Scientist: The target is a prophage protein from Lactobacillaceae, possibly a single domain of it: MYVKKKVEVNQLNFLVSEKVTSFTQTVDDTNYNVQTDGLGHKIIPAGTVYPTNDAKAIGVTYNEVDVTEGKQPVAVIQEGWLLGQHLPVAPSADAIKAMTTIHFKDIADLSTGTSGGQTGG

The starting nanobody, numbered sequentially along its chain, is: EVQLVESGGGLVQAGGFLRLSCELRGSSLSNVYVAWFRQAPGKEREFVAGMREMEFYTEFVKGRFTISRDNAKSTVYLQMSSLKPEDTAIYFCARNKDGKFSLNPSDFDYWGRGTQVTVSS

Folding the sequences together gives this model.
């Protein structure tokens, strides 16, 4: 019987470098990105735009957290360089604008999902 | 053989500054995660800040405390500014033997003896 945490999470492949700064926040099972694993655990994956994937975003979770038992602390990256295409859910345009100290090295690739690329124009 | 030695605590007025130092004797900082915890009278030890390459902070010190390190001196620093009476506590540095981020005191196997920080109004 497997513990499925590694399959569903984070290999930290969304960091461009380890030079990131994180602050602790609280999450629980009301988070929009809660995933239920095959064992019934409620998991918020690493790389989740926090608290919501919209203009209220402040950062991206560094670590996976099991919220089955209720509120848990989580490290939220608020400064650093990331790869948005490597997050479990792509950051929205509004979230990217709101997270002014997070820089997406692949920013051009994130915006092409909305326009179909430059070659069409 | 690894020994952590804190220094830099003391009495300071609200709004003031202190720099705490944590020297690792018998070890380098290579691949080592060092964290600062604090403990006020009658309370549990609580995470304040930690680092290896990444910096992690508890939210309530955001903008006031900065963690840094000097690898040549095997020393981790906590620069504390805009100090408040509620920051009064014994500050401990600790090393996680796995080199991984953690908020949980039980994951740390080397602890300093602590340095008192007292912030008067």
């Amino acid at each position: 019987m497997y513990v499925k945490k590694k399959v569903e999470v984070n290999q930290l492949n969304f960091l461009v470098s380890e030079k990131v700064t994180s602050f602790t926040q609280t999450v629980d099972d009301t988070n929009y990105n809660v995933q239920t694993d095959g064992l019934g655990h409620k998991i918020i994956p690493a790389g989740t735009v926090y608290p919501t994937n919209d203009a209220k975003a402040i950062g991206v979770t560094y670590n996976e957290v099991d919220v089955t038992e209720g509120k848990q602390p989580v490290a939220v990256i608020q400064e650093g360089w990331l790869l948005g295409q490597h997050l479990p859910v792509a950051p929205s345009a509004d979230a990217i604008k709101a997270m002014t100290t997070i820089h997406f090295k692949d920013i051009a690739d994130l915006s092409t999902g909305t326009s179909g690329g430059q070659t069409g124009g | 053989e690894v020994q952590l030695v804190e220094s830099g605590g003391g009495l300071v007025q609200a709004g003031g500054f202190l720099r705490l130092s944590c020297e690792l004797r018998g070890s380098s900082l290579s691949n080592v995660y060092v964290a600062w915890f604090r403990q006020a009278p009658g309370k549990e030890r609580e995470f304040v800040a930690g680092m290896r390459e990444m910096e992690f902070y508890t939210e309530f010190v955001k903008g006031r405390f900065t963690i840094s390190r000097d690898n040549a001196k095997s020393t981790v620093y906590l620069q504390m500014s805009s100090l408040k009476p509620e920051d009064t506590a014994i500050y401990f540095c600790a090393r996680n033997k796995d080199g991984k981020f953690s908020l949980n005191p039980s994951d740390f196997d080397y602890w300093g003896r602590g340095t008192q920080v007292t912030v008067s109004s």

Colleague: Nothing here is measured in a lab: every structure and outcome is a computed prediction.

Scientist: What is the expected effect of editing the binder's Tyr57 to Arg?

Colleague: Binding is expected to fall sharply. Tyr57, in CDR2, rests against the target's Thr21 and Phe23, while its backbone hydrogen bonds to that of Ser22 and Thr24, pairing with a target strand. With Arg, no reliable complex emerges. A flexible, charged chain may be a poor substitute for the ring.

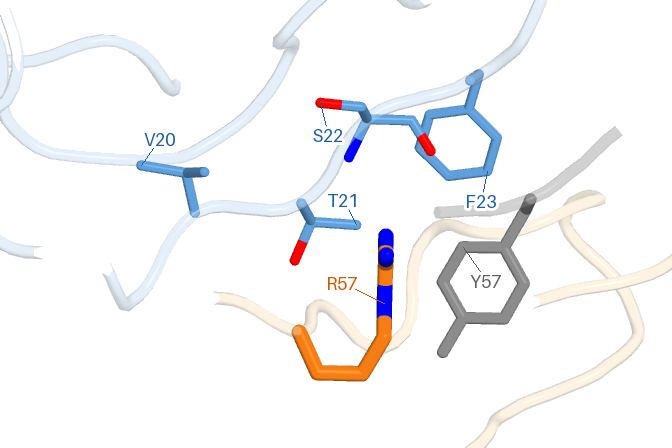
Tyr57 to Arg, overlaid on the earlier pose near target Thr21, Ser22 and Phe23, with the old side chain gray, the new orange and target residues blue. The close-ups each come from a single predicted structure, whose polar contacts are dashed; the text goes by what most predictions agree on, which may be fewer bonds.

Scientist: What does Glu53 to Gln do to the strength of the complex?

Colleague: It is predicted to weaken it greatly. This CDR2 glutamate touches the target's Glu18 and forms a salt bridge with its Lys19. Gln keeps the shape but drops the charge, and the binder's placement becomes uncertain, which suggests the charge matters.

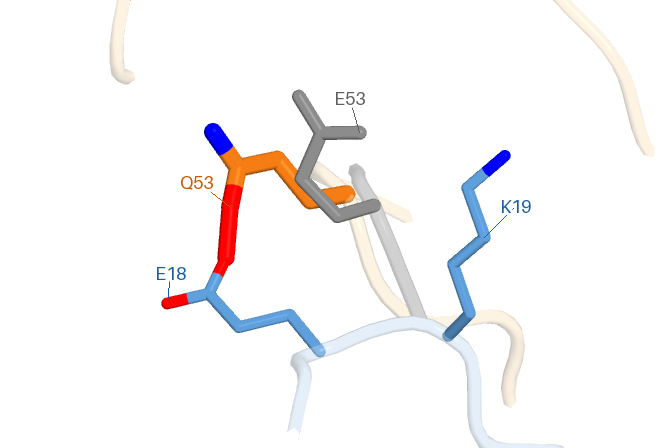
Glu53 to Gln, with target Glu18 and Lys19.

Scientist: If we introduce Tyr57 to Phe, should we expect the binder to improve?

Colleague: No, expect a steep decline. Phe keeps a ring that could meet the target's Thr21 and Phe23, yet it yields no trustworthy pose. Only the hydroxyl is gone, and the contacts don't explain why that matters so much.

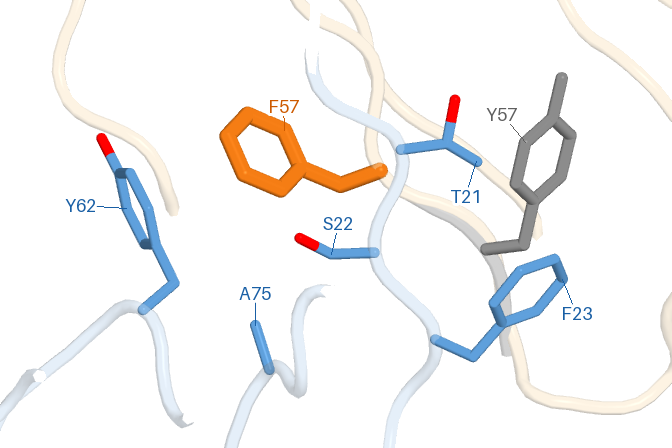
Tyr57 to Phe, overlaid on the earlier pose near target Thr21, Phe23 and Tyr62.

Scientist: Does a design with Glu59 to Gln and Phe101 to Met outperform the best design so far?

Colleague: No, it is predicted to do far worse. Glu59 in CDR2 hydrogen bonds to the target's Gln25 and makes a backbone hydrogen bond with Thr24. Phe101 in CDR3 lies against the target's Tyr62 and Ala75. Removing both a charge and a ring leaves the complex unresolved, and either loss could be responsible.

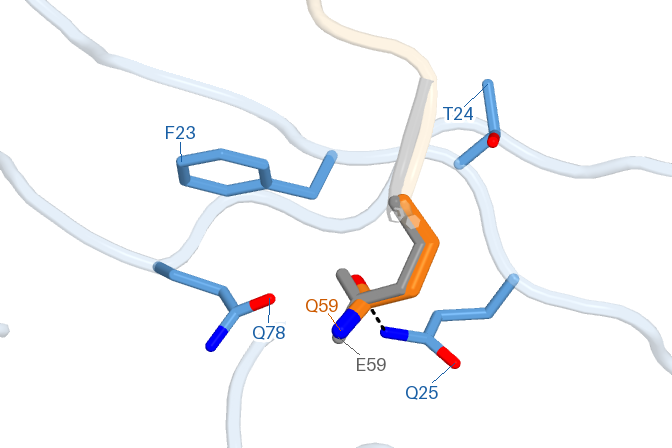
Glu59 to Gln, with target Phe23, Thr24, Gln25 and Gln78.

Scientist: Is the design with Phe56 to Ala a stronger binder or a weaker one?

Colleague: A weaker one, by prediction. Phe56 in CDR2 covers the target's Ser22, Tyr62 and Ala75, whereas Ala only grazes Ser22. The binder's Glu55 gains a backbone hydrogen bond to Ser22, but that apparently cannot make up for the lost ring.

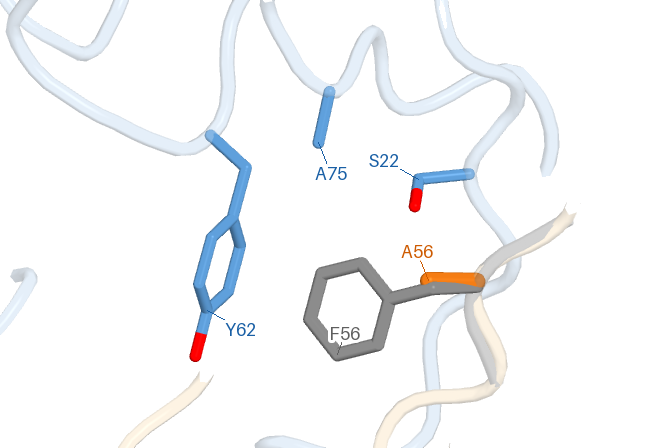
Phe56 to Ala, with target Ser22, Tyr62 and Ala75.

Scientist: How is Phe56 to Met expected to affect binding?

Colleague: It is expected to diminish it severely. Met is large and hydrophobic, yet the binder finds no dependable position. Taken with Ala, this suggests that the patch around the target's Tyr62 prefers a flat aromatic ring. Why Met fares worse than Ala is unclear.

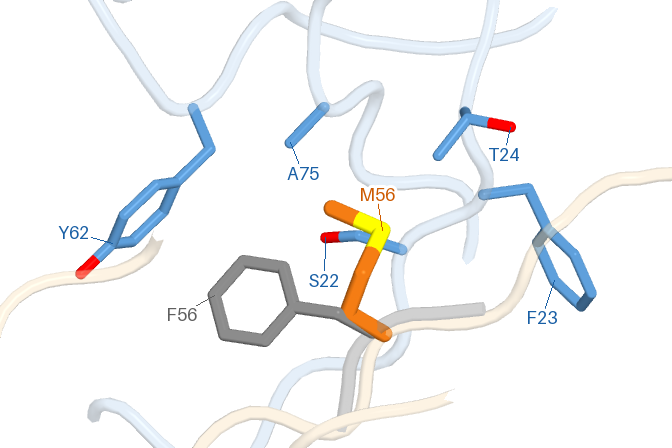
Phe56 to Met, with target Ser22, Tyr62 and Ala75.

Scientist: What do Met54 to Gln and Phe101 to Leu together do to the complex?

Colleague: They weaken it greatly in the prediction. Met54 in CDR2 contacts the target's Glu18, Val20 and Tyr62, and Phe101 also meets Tyr62. The edited binder has no well-defined pose. Both designs lacking the Phe101 ring fare badly, but each carries another edit, so its role remains unproven.

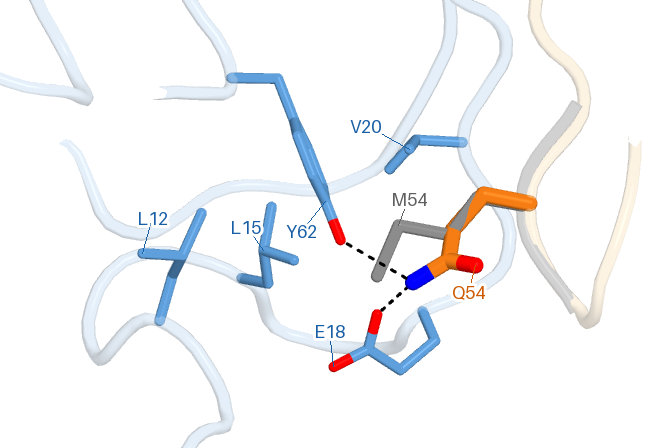
Met54 to Gln, with target Leu15, Glu18, Val20 and Tyr62.

Scientist: Should we expect an improvement from Glu59 to Lys?

Colleague: No, expect a large decline, with no convincing complex. Glu can accept a hydrogen bond from the target's Gln25, while the Lys side chain can only donate and reverses the charge. A preference for an acid here would also fit the earlier design containing Gln59.

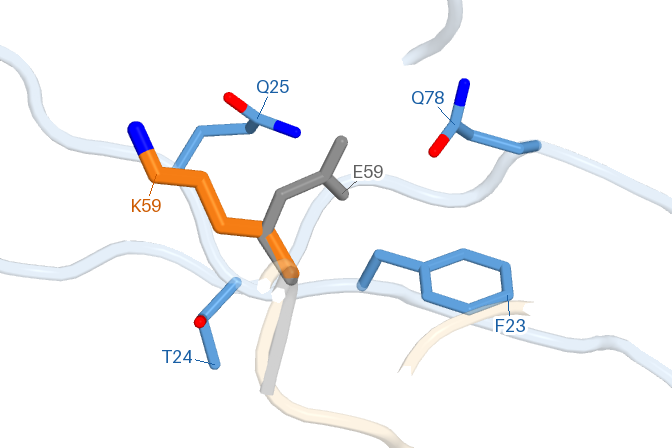
Glu59 to Lys, overlaid on the earlier pose near target Thr24, Gln25 and Gln78.

Scientist: Does Tyr57 to Val outperform the best design so far?

Colleague: No, its predicted binding is far poorer, and its placement is unreliable. Val generally suits strands, but is probably too short to cover the target's Thr21 and Phe23 as Tyr does. With Arg and Phe also falling short, the position seems to need Tyr's particular combination of ring and hydroxyl.

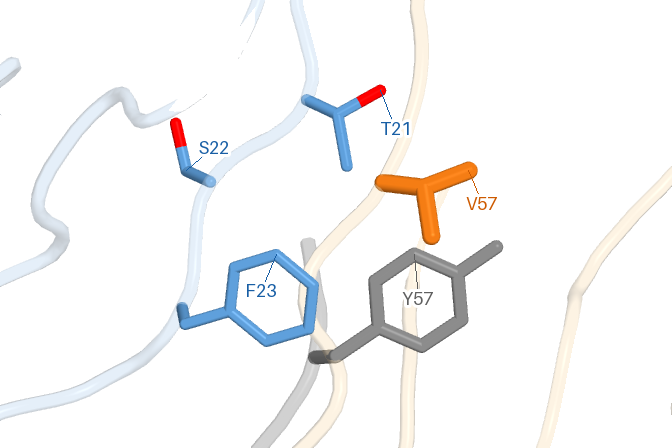
Tyr57 to Val, overlaid on the earlier pose near target Thr21, Ser22 and Phe23.

Scientist: Does Glu55 to Ile give a stronger binder or a weaker one?

Colleague: A much weaker one, as modelled. Ile keeps this CDR2 position's backbone hydrogen bonds to the target's Val20 and Ser22, but the pose shifts. The binder's Glu53 loses contact with target Glu18, and its framework Lys62 loses a hydrogen bond to target Gln78. So even a residue that binds through its backbone may help position the binder through its side chain.

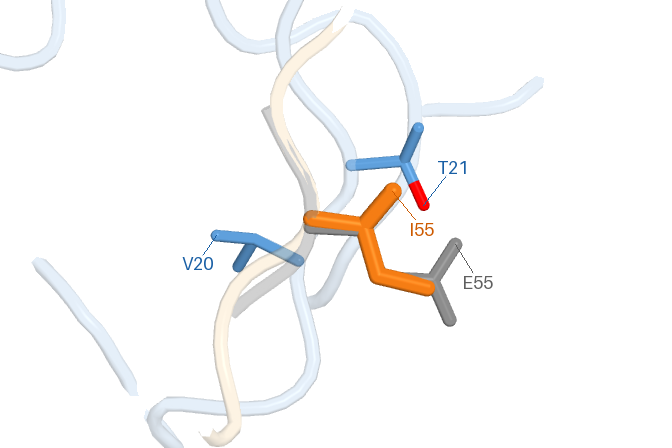
Glu55 to Ile, with target Val20 and Thr21.

Scientist: What effect on binding is expected from Arg52 to Asp?

Colleague: It is expected to enhance binding, and this becomes the best design so far. Arg52 in CDR2 forms a salt bridge with the target's Glu18, while Asp makes no lasting target contact. In CDR3, however, Phe101 now reaches target Asn63 and Leu103 reaches target Val74. Perhaps removing the long Arg lets the binder seat more closely, outweighing the lost bridge.

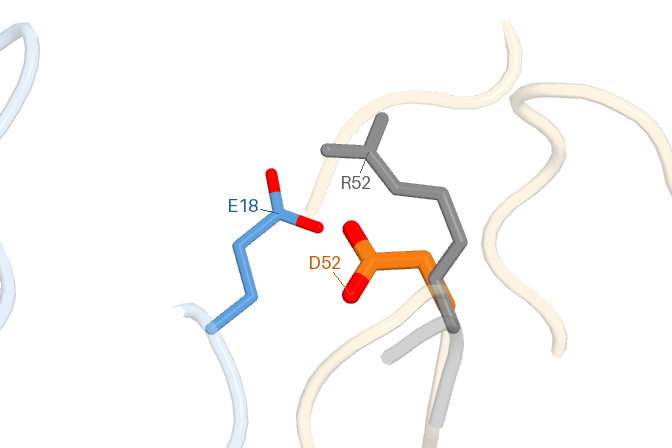
Arg52 to Asp, with target Glu18.

Scientist: With Asp52 carried forward, what do Glu53 to Asn and Tyr57 to Gln do to the complex?

Colleague: They are predicted to weaken it greatly. Glu53 now lies against the target's Glu18, like charge beside like charge, so a neutral Asn might ease repulsion. But Gln57 removes the ring from target Thr21 and Phe23, and no credible pose results. Both positions have already proved sensitive, so neither edit can be singled out.

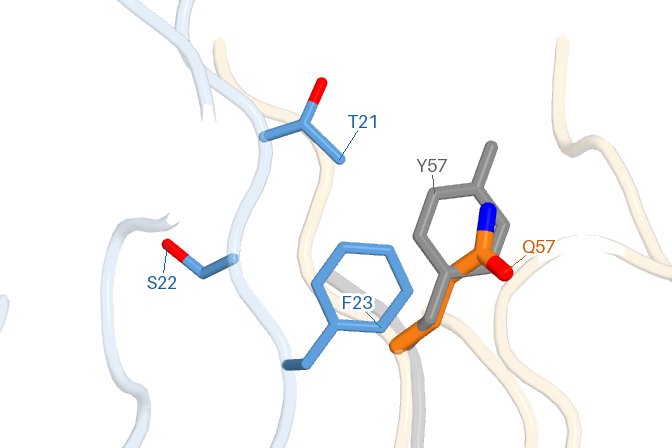
Tyr57 to Gln, overlaid on the earlier pose near target Thr21, Ser22 and Phe23.

Scientist: If we introduce Thr58 to Ser, should the binder improve?

Colleague: Yes, improvement is expected, making this the best design so far. Both residues at this CDR2 position only brush the target's Phe23 and Thr24. Ser keeps the hydroxyl and drops a methyl group, but the contacts don't account for the gain.

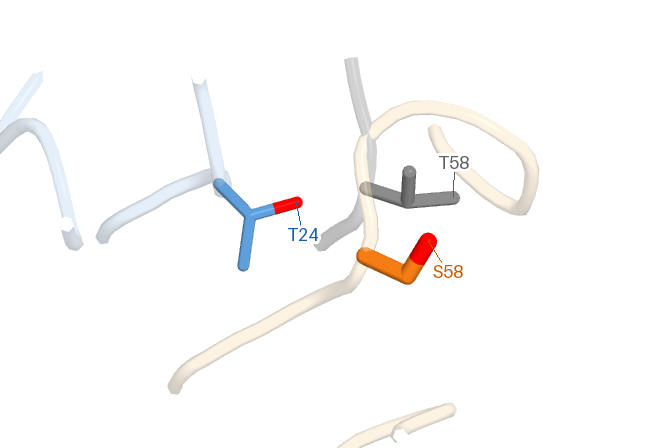
Thr58 to Ser, with target Thr24.

Scientist: Does adding Val34 to Ile outperform the design with Asp52 and Ser58?

Colleague: No, predicted performance is on par, so Val stays. Neither residue at this CDR1 position keeps contact with the target, which probably leaves the extra carbon little to contribute.

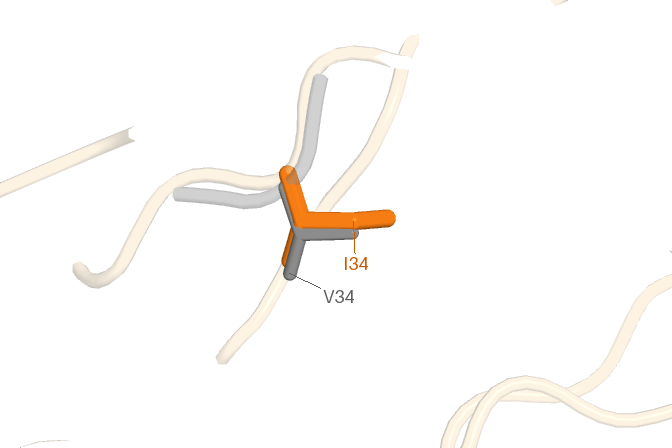
Val34 to Ile, with no target residue close enough to draw.

Scientist: Is the design with Ser30 to Lys stronger or weaker?

Colleague: Neither; it is predicted to bind about equally, and Ser stays. This CDR1 position has no persistent target contact before or after, so the added positive charge apparently finds no partner.

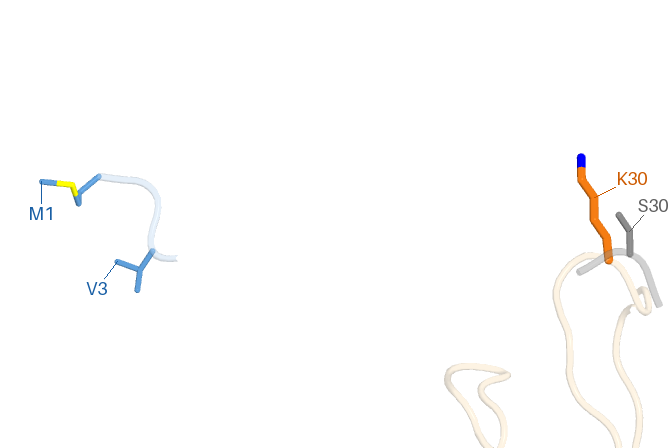
Ser30 to Lys, with target Met1 and Val3.

Scientist: What is the expected effect of Met54 to Gly together with Ser58 to Gln?

Colleague: Binding is expected to improve, and both edits enter the best design so far. Met54 rests on the target's Leu15, Glu18, Val20 and Tyr62. Gly gives that up but forms a backbone-to-backbone hydrogen bond with Glu18, perhaps because its flexibility lets the strand pairing extend.

Gln58 settles against target Thr24, which Ser only skims. The binder's Tyr57 gains a further backbone hydrogen bond to Thr24, while Glu59 loses its own, and the binder's framework Phe47 and CDR3 Leu103 lose contact with that threonine. Neither edit appears alone, so the credit belongs to the pair.

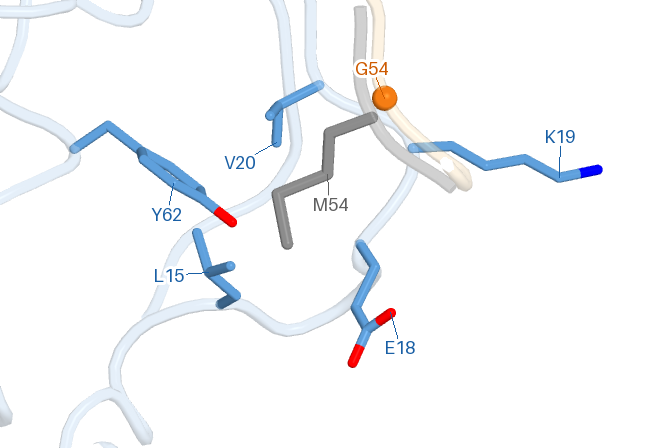
Met54 to Gly, with target Leu15, Glu18, Val20 and Tyr62.

Scientist: What do Gly54 to Gln and Tyr57 to Gly do to the strength of that complex?

Colleague: They are predicted to weaken it greatly, leaving no dependable pose. Gln54 may hinder the backbone approach to the target's Glu18. Gly57 removes the ring from target Thr21 and Phe23 and may loosen the pairing with Ser22 and Thr24. The effects can't be separated, though the result fits the other replacements of Tyr57.

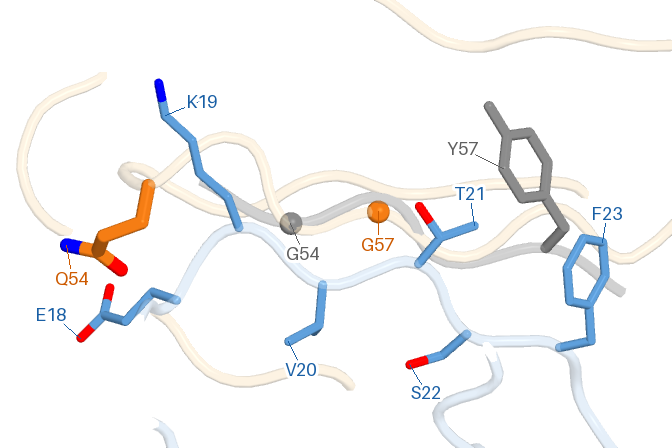
Tyr57 to Gly and Gly54 to Gln, overlaid on the earlier pose near target Glu18, Thr21, Ser22 and Phe23.

Scientist: Which design is best overall?

Colleague: The one carrying Arg52 to Asp, Met54 to Gly and Thr58 to Gln, the last by way of Ser. It is predicted to bind far better than the start, with a confidently modelled interface: EVQLVESGGGLVQAGGFLRLSCELRGSSLSNVYVAWFRQAPGKEREFVAGMDEGEFYQEFVKGRFTISRDNAKSTVYLQMSSLKPEDTAIYFCARNKDGKFSLNPSDFDYWGRGTQVTVSS

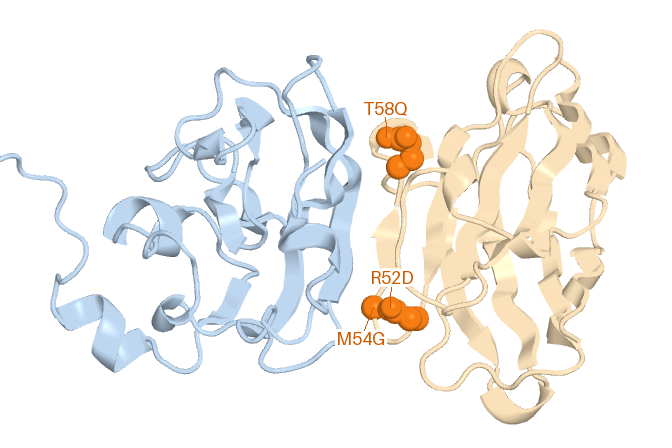
The final complex, with the target pale blue, the binder pale orange and side chains that differ from the start as orange spheres.

Scientist: So what does this target want from a binder?

Colleague: The predictions favor a CDR2 that pairs backbone to backbone with the target: Gly54 with Glu18, Glu55 with Val20 and Ser22, and Tyr57 with Ser22 and Thr24. On that segment they favor aromatic side chains, with Phe56 against target Ser22 and Tyr62, and Tyr57, hydroxyl included, against target Thr21 and Phe23. They also favor keeping glutamate at binder positions 53, 55 and 59, the last bonding to target Gln25. Short, acidic Asp is preferred to Arg at 52, and flexible Gly54 is favored together with Gln58, which reaches target Thr24.

In CDR3, hydrophobic Phe101 covers target Tyr62, Asn63 and Ala75, Leu103 meets target Pro73 and Val74, and Lys100 forms a salt bridge with target Glu8. Framework Lys62 touches target Phe23 and bonds to Gln78. None of these binder residues is edited alone, so their individual importance is less certain.

The predictions argue against replacing either of those CDR2 rings, neutralizing Glu53, putting Ile at 55 or reversing the charge at 59. The CDR1 edits offer no clear gain, and the Arg52 salt bridge shows that an attractive contact is not always worth keeping.